Designing an antibody against a cyanobacterial DUF2442 protein

The target is a DUF2442 domain-containing protein from Cyanophyceae: MQYPKLVSVQVLEDYVLLVEFTNQDYRKYDMERLFDVAMFAPLRNVALFRSFRIEPRGHGLVWSEEIDVSEYELWTRGEVPRVEELARTQVGSL

The starting antibody Fv, numbered sequentially along each chain, is: VH: EVQLVESGGGLVQPGGSLRLSCAASGFTLELYSMTWVRQAPGKGLEWVSVISAEGNTYYADSVKGRFTISRHNSKNTLFLQMNSLRAEDTAVYYCARFGLLPGQNVWGQGTTVTVSS VL: DIQMTQSPSSLSASVGDRVTITCRASQSIDWKLNWYQQKPGKAPKLLIFATSYLATGAPSRFSGSGSGTDFTLTISSLQPEDFATYYCQQVYDKPAKTFGQGTKLEIK

Predicted complex (target, then binder):
Amino acid sequence: MQYPKLVSVQVLEDYVLLVEFTNQDYRKYDMERLFDVAMFAPLRNVALFRSFRIEPRGHGLVWSEEIDVSEYELWTRGEVPRVEELARTQVGSL
Amino acid sequence: EVQLVESGGGLVQPGGSLRLSCAASGFTLELYSMTWVRQAPGKGLEWVSVISAEGNTYYADSVKGRFTISRHNSKNTLFLQMNSLRAEDTAVYYCARFGLLPGQNVWGQGTTVTVSS
Amino acid sequence: DIQMTQSPSSLSASVGDRVTITCRASQSIDWKLNWYQQKPGKAPKLLIFATSYLATGAPSRFSGSGSGTDFTLTISSLQPEDFATYYCQQVYDKPAKTFGQGTKLEIK
Repeated sequence: MQYPKLVSVQVLEDYVLLVEFTNQDYRKYDMERLFDVAMFAPLRNVALFRSFRIEPRGHGLVWSEEIDVSEYELWTRGEVPRVEELARTQVGSL
Repeated sequence: EVQLVESGGGLVQPGGSLRLSCAASGFTLELYSMTWVRQAPGKGLEWVSVISAEGNTYYADSVKGRFTISRHNSKNTLFLQMNSLRAEDTAVYYCARFGLLPGQNVWGQGTTVTVSS
Repeated sequence: DIQMTQSPSSLSASVGDRVTITCRASQSIDWKLNWYQQKPGKAPKLLIFATSYLATGAPSRFSGSGSGTDFTLTISSLQPEDFATYYCQQVYDKPAKTFGQGTKLEIK
């Protein structure tokens, strides 16, 4: 079974990502859950955290050669956002 | 800037063929399900065909066997090949991307197909 | 395909009236319903998304409600510029995002 790929990513608040996938579904993922893992600890720096890029073909998020997270993690461990959370992204305030 | 621009409409005789194009900019077309929607004069909106991100294709019963949806990923362009055209195919044809949120909902300006002898 | 049925097909109303248009899905679509406004010669314009949320630029006199199979678009005080055709659209079914047949609103 193939997992859907990343299409777009935005920061909802703090370290929480809203991830859009190719199947037009969404997952909400709190990156803070990973910050106790040494690989991800640098992301506590907000400027670094916000510098993510989507990998080619949507296979994950990349912050550096050492720091990435897969579509599998975001899809399988993310939460389905509530409609209120999705709608809030459309008011243009961050 | 996310945009869809259709082209290729025109006047064609019954039984003829026409190919519509839809150029996408501001997003990677192959990552999304893409839809052709048509609207006959004075009538409602009717979905015609869908191509999914995985490349699966779907057609309304009224066009199945006559129309073919496709895309050219390196040109970021969606196509609708229309064969064996009939008078009832006369419509404005839109390409569109639909989704749960406003930013996922993108329409082109439409291109007019007129099938008349 | 999920069938969307709008009611009424057309209506006439006066400026200032409260107008209600209904949309019924042939199966549950949760909250995944859009409303479009279309004026003659123009592409449809997104008015309401996710059942009840106003799209950017939509006037606050428009509101949406419902869930599951039954949905309503309400115009609280009809204005002359609201002359248009209104379509509901389900965005629940992944291959086909189907539309209602439309409701033509005429201003007296």

All structures and binding effects here are computed estimates that experiments would have to confirm.

The first mutant combines heavy-chain Leu101Tyr with light-chain Phe49Tyr/Tyr53Phe/Lys97Val. Of the original residues, Leu101 rests against target Tyr26, Leu86 and Gln90, Phe49 against target Ala87 and Gln90, and Tyr53 against target Ala87, while Lys97 grazes target Gln24. With these changes, the antibody is predicted to grip the target worse. No reliable bound structure emerges, and no single change can be blamed. The starting design stays.

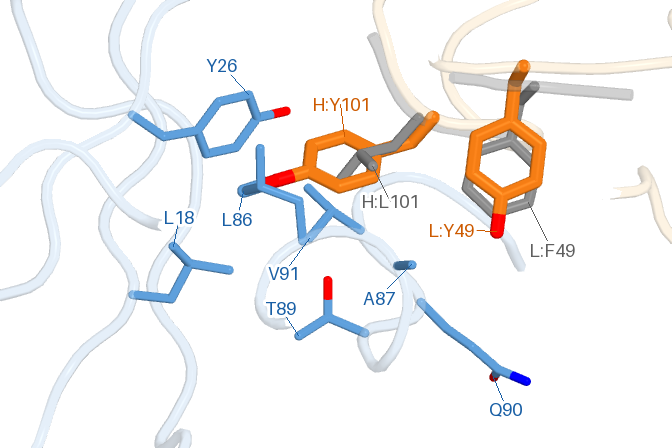
Heavy-chain Leu101Tyr and light-chain Phe49Tyr near target Tyr26, Leu86, Ala87 and Gln90, with old side chains gray, new ones orange and target residues blue. Throughout, dashed lines are the polar contacts of just the one model drawn; the text counts only contacts that most of the models share.

Light-chain Phe49His alters only the framework ring that lies against target Ala87 and Gln90. The prediction is that it probably binds more loosely than the best design so far, and it is dropped. Its placement on the target is uncertain, but histidine is smaller and more polar than phenylalanine and may cover the alanine's methyl group less well.

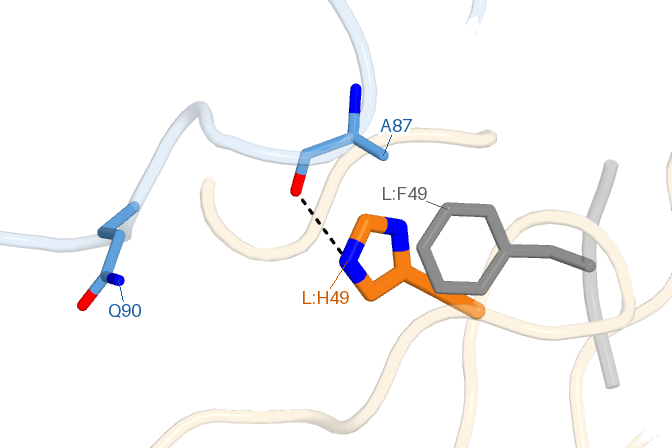
Light-chain Phe49His beside target Ala87 and Gln90.

Heavy-chain Leu31Lys puts a positive charge in CDR-H1, the first heavy-chain binding loop, where leucine brushes target Leu6, Val7 and Thr22. This mutant is expected to bind on par with the best design so far. Lysine still skims target Val7 and Thr22, which suggests that neither side chain contributes much here. Leucine stays.

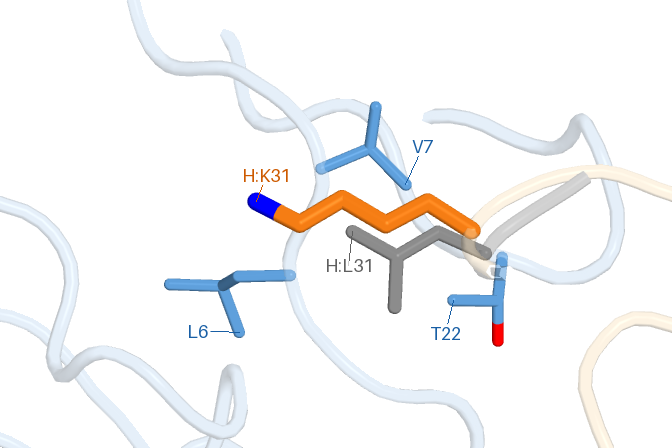
Heavy-chain Leu31Lys near target Leu6, Val7 and Thr22.

Light-chain Phe49Leu trades the ring against target Ala87 and Gln90 for a branched hydrocarbon. It is predicted to weaken binding and is not kept. The new contacts cannot be read with confidence. Since both histidine and leucine fall short, the position seems to need phenylalanine's combination of size, flatness and hydrophobicity.

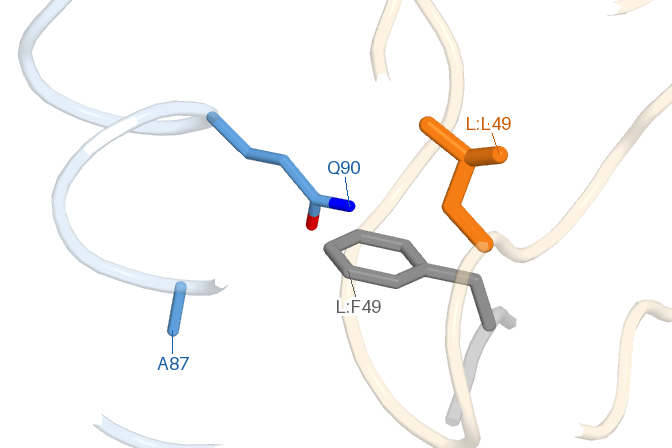
Light-chain Phe49Leu beside target Ala87 and Gln90.

Heavy-chain Leu101Gly removes the CDR-H3 side chain that touches target Tyr26, Leu86 and Gln90. Under this change, modelled binding is worse, so leucine remains. There is no dependable structure to inspect, but glycine probably leaves a gap where leucine spanned a target strand and helix, and it may also loosen the loop.

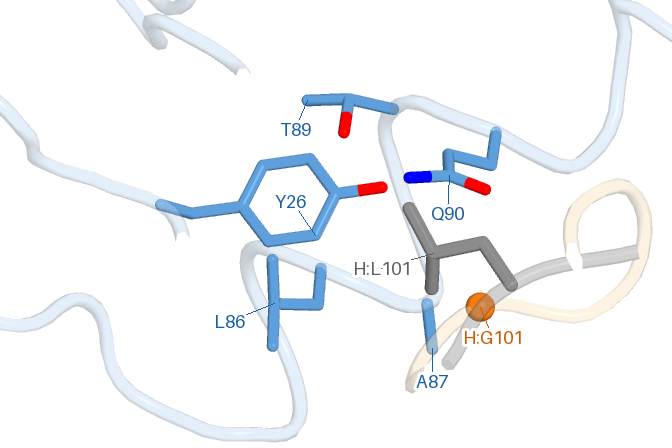
Heavy-chain Leu101Gly among target Tyr26, Leu86 and Gln90.

Light-chain Tyr53Gln replaces the CDR-L2 ring that sits on target Ala87. On this prediction, the change would make binding weaker, and tyrosine is retained. The bound arrangement is unresolved, though a flexible, polar glutamine is plausibly a poorer cover for a small hydrophobic spot on a helix.

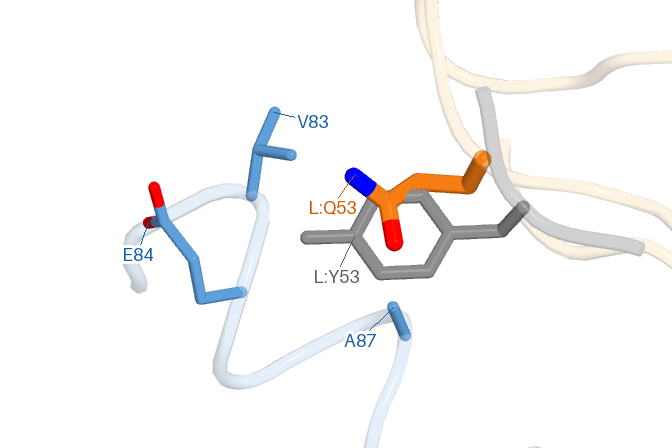
Light-chain Tyr53Gln near target Val83, Glu84 and Ala87.

Heavy-chain Gly99Leu adds bulk in CDR-H3, where glycine only just reaches target Gln24. With Gly99Leu, the antibody is predicted to grip about the same. Leucine makes the same faint contact, while heavy-chain Pro102 loses its packing against target Gln90 and heavy-chain Gln104 loses its hydrogen bonds to target Glu20 and Tyr26. The contacts do not explain why these losses cost so little. Glycine stays.

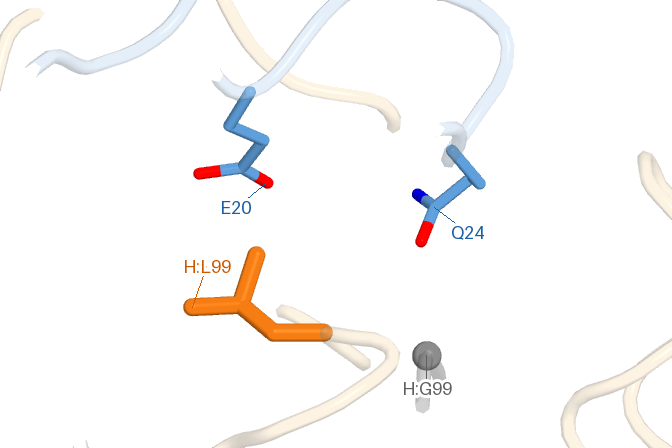
Heavy-chain Gly99Leu near target Glu20 and Gln24.

Heavy-chain Gln104Asn shortens by one carbon the CDR-H3 side chain that hydrogen-bonds to target Glu20 and Tyr26 and leans on that tyrosine. Its computed binding is probably tighter than that of the best design so far, and it is carried forward. Asparagine keeps the hydrogen bonds and lies against target Gln24 instead. The shorter amide may reach the same partners with less strain, or give up less freedom of movement on binding.

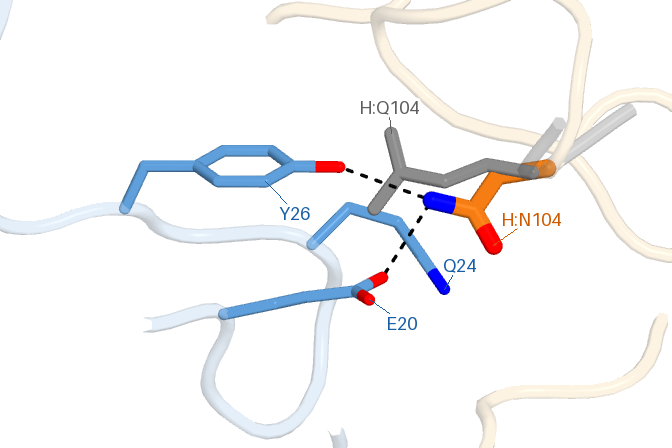
Heavy-chain Gln104Asn with target Glu20, Gln24 and Tyr26.

Next door, heavy-chain Gly103Phe places a large ring where glycine lightly touches target Gln90. This mutant is expected to show weaker binding than the best design so far and is set aside. No trustworthy complex is predicted. The rigid ring may be hard to accommodate at this point in the loop.

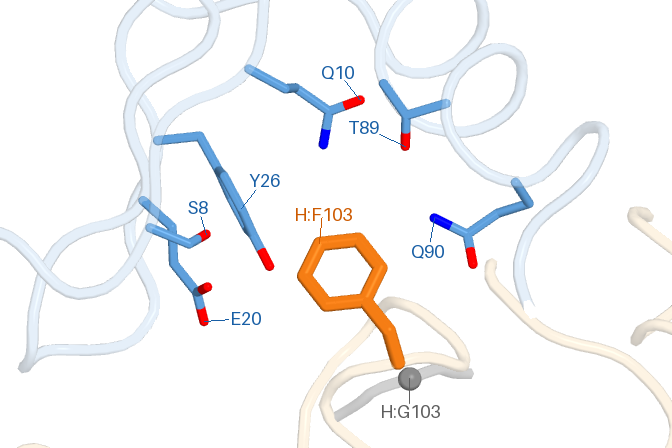
Heavy-chain Gly103Phe near target Glu20, Tyr26, Thr89 and Gln90.

Heavy-chain Tyr32His shrinks the CDR-H1 ring that rests on target Val7. It is predicted to improve binding and joins the design. Histidine only grazes that valine, but light-chain Lys97 gains a hydrogen bond to target Gln24. The benefit may be indirect, with the smaller ring letting the antibody settle a little differently.

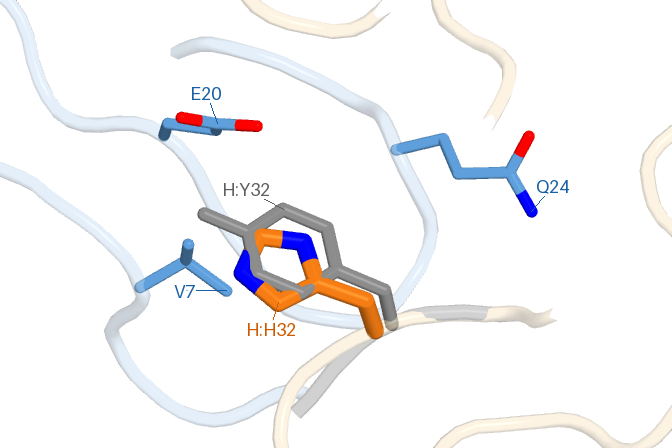
Heavy-chain Tyr32His with target Val7, Glu20 and Gln24.

Heavy-chain Asn104Gln restores the longer amide, now in the presence of heavy-chain His32, where asparagine hydrogen-bonds to target Glu20 and Tyr26. Under this change, predicted binding is far worse, so asparagine stays. Glutamine makes the same hydrogen bonds and again leans on target Tyr26, so the contacts do not account for so large a drop. Both directions of the swap favor asparagine, which suggests that side-chain length matters even when the partners are unchanged.

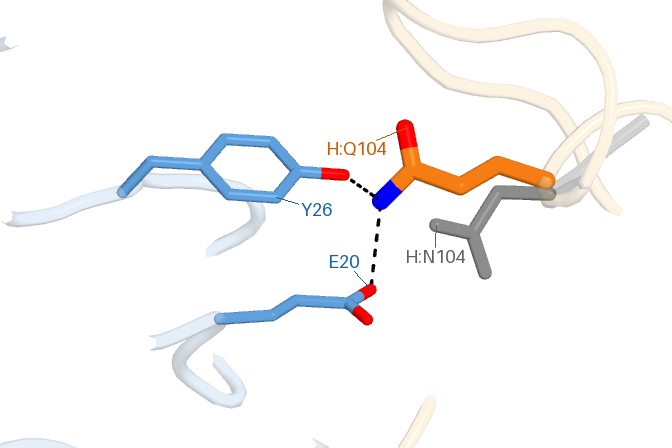
Heavy-chain Asn104Gln beside target Glu20 and Tyr26.

Another mutant combines heavy-chain Leu31Gln/Gly103Leu with light-chain Leu33Phe/Pro95Tyr. Beforehand, heavy-chain Leu31 brushes target Val7 and Thr22, and heavy-chain Gly103 brushes target Gln90. The light-chain residues, in CDR-L1 and CDR-L3, have no lasting contact with the target. On this prediction, the combination would make binding stronger, and all four changes are carried forward.

Heavy-chain Leu103 now nestles against target Gln90 and forms a backbone hydrogen bond with it. Heavy-chain Gln31 only skims target Leu6, Val7 and Thr22, and the new light-chain rings still make no steady contact. Leucine may fit at heavy-chain position 103 where the bulkier phenylalanine did not, but it arrives with other changes and cannot be given the credit alone.

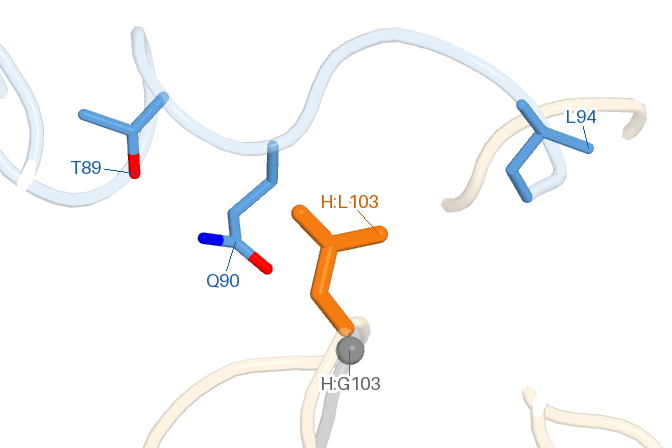
Heavy-chain Gly103Leu near target Thr89, Gln90 and Leu94.

Light-chain Thr51Ala trims a CDR-L2 residue that has no consistent contact with the target. With it, the modelled grip is about the same. Alanine does not engage the target either, which likely explains the indifference, and threonine is kept.

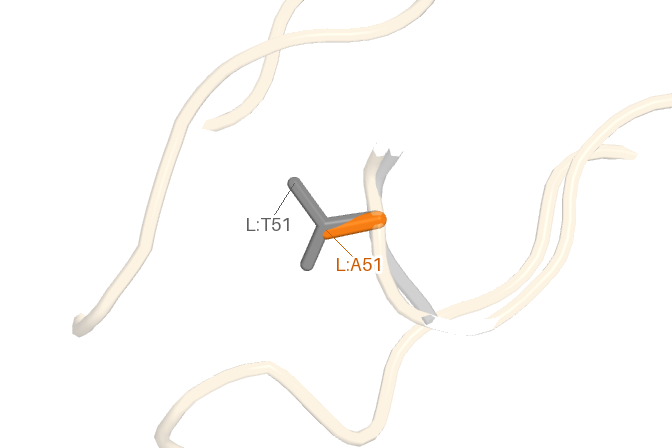
Light-chain Thr51Ala, with no target residue close enough to be drawn.

Heavy-chain Pro102Ser replaces the CDR-H3 proline that lies against target Gln90. The prediction marks it as probably tighter than the best design so far, and it is adopted. Serine keeps that packing and adds a backbone hydrogen bond with target Gln90, while light-chain Lys94 gains packing against target Gln24. Unlike proline, serine has a backbone NH and a wide range of backbone angles, either of which could help the loop meet the glutamine.

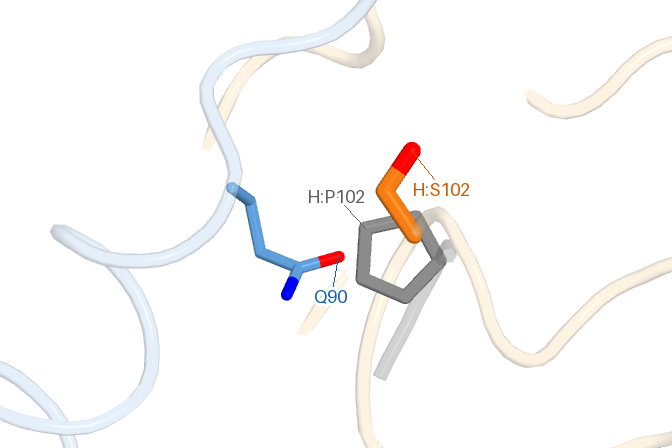
Heavy-chain Pro102Ser beside target Gln90.

Heavy-chain Glu54Asp shortens an acidic CDR-H2 side chain that grazes target Thr22 and Asn23. This mutant is expected to bind about as well as the best design so far. Aspartate no longer reaches the target steadily, so those faint contacts were probably worth little. Glutamate stays.

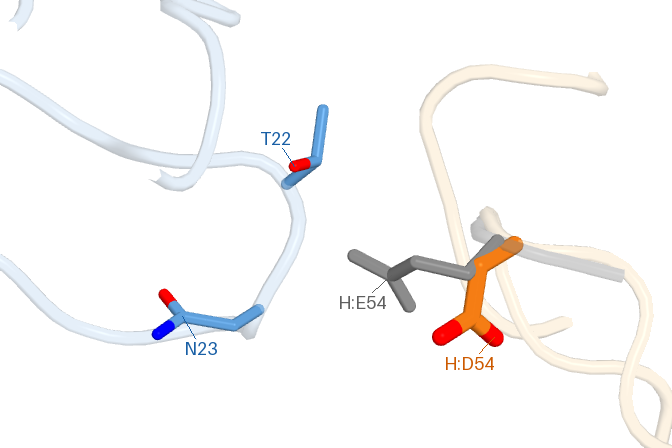
Heavy-chain Glu54Asp near target Thr22 and Asn23.

The best design overall carries heavy-chain Leu31Gln/Tyr32His/Pro102Ser/Gly103Leu/Gln104Asn and light-chain Leu33Phe/Pro95Tyr. It is predicted to bind far better than the starting antibody, and its interface is modelled with confidence.

Its sequence is: VH: EVQLVESGGGLVQPGGSLRLSCAASGFTLEQHSMTWVRQAPGKGLEWVSVISAEGNTYYADSVKGRFTISRHNSKNTLFLQMNSLRAEDTAVYYCARFGLLSLNNVWGQGTTVTVSS VL: DIQMTQSPSSLSASVGDRVTITCRASQSIDWKFNWYQQKPGKAPKLLIFATSYLATGAPSRFSGSGSGTDFTLTISSLQPEDFATYYCQQVYDKYAKTFGQGTKLEIK

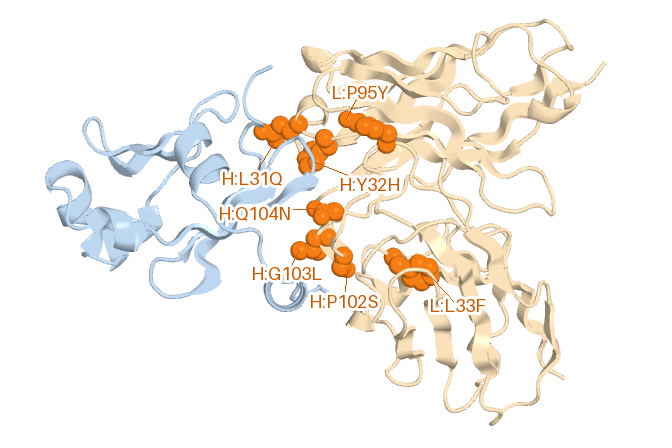
The whole final complex, with the target pale blue, the antibody pale orange and the side chains that differ from the start as orange spheres.

Against this target, the predictions favor hydrophobic cover for the helix bearing Val83, Leu86 and Ala87, and for nearby target Tyr26. That means leucine at heavy-chain 101 and large aromatic rings at light-chain Phe49 and Tyr53. Heavy-chain Leu100 and light-chain Trp31 also cover this surface, though neither is varied. Around target Gln90, the predictions favor a loop that combines packing with backbone hydrogen bonds, with serine at heavy-chain 102 and, on less direct evidence, leucine at heavy-chain 103.

Along the target's strands, the favored partners are largely polar. The short amide of heavy-chain Asn104 serves target Glu20 and Tyr26, and histidine is preferred to tyrosine at heavy-chain 32. In the final model, heavy-chain Ser33 and light-chain Lys94 and Lys97 hydrogen-bond with target Gln24, and light-chain Lys94 also forms a salt bridge with target Asp25, although none of these is tested alone.

The predictions argue against glycine at heavy-chain 101, phenylalanine at heavy-chain 103, histidine or leucine at light-chain 49, glutamine at light-chain 53 and especially glutamine at heavy-chain 104. They show little to gain from the single changes tried at heavy-chain 31, 54 and 99 or light-chain 51, where contact with the target is faint or absent.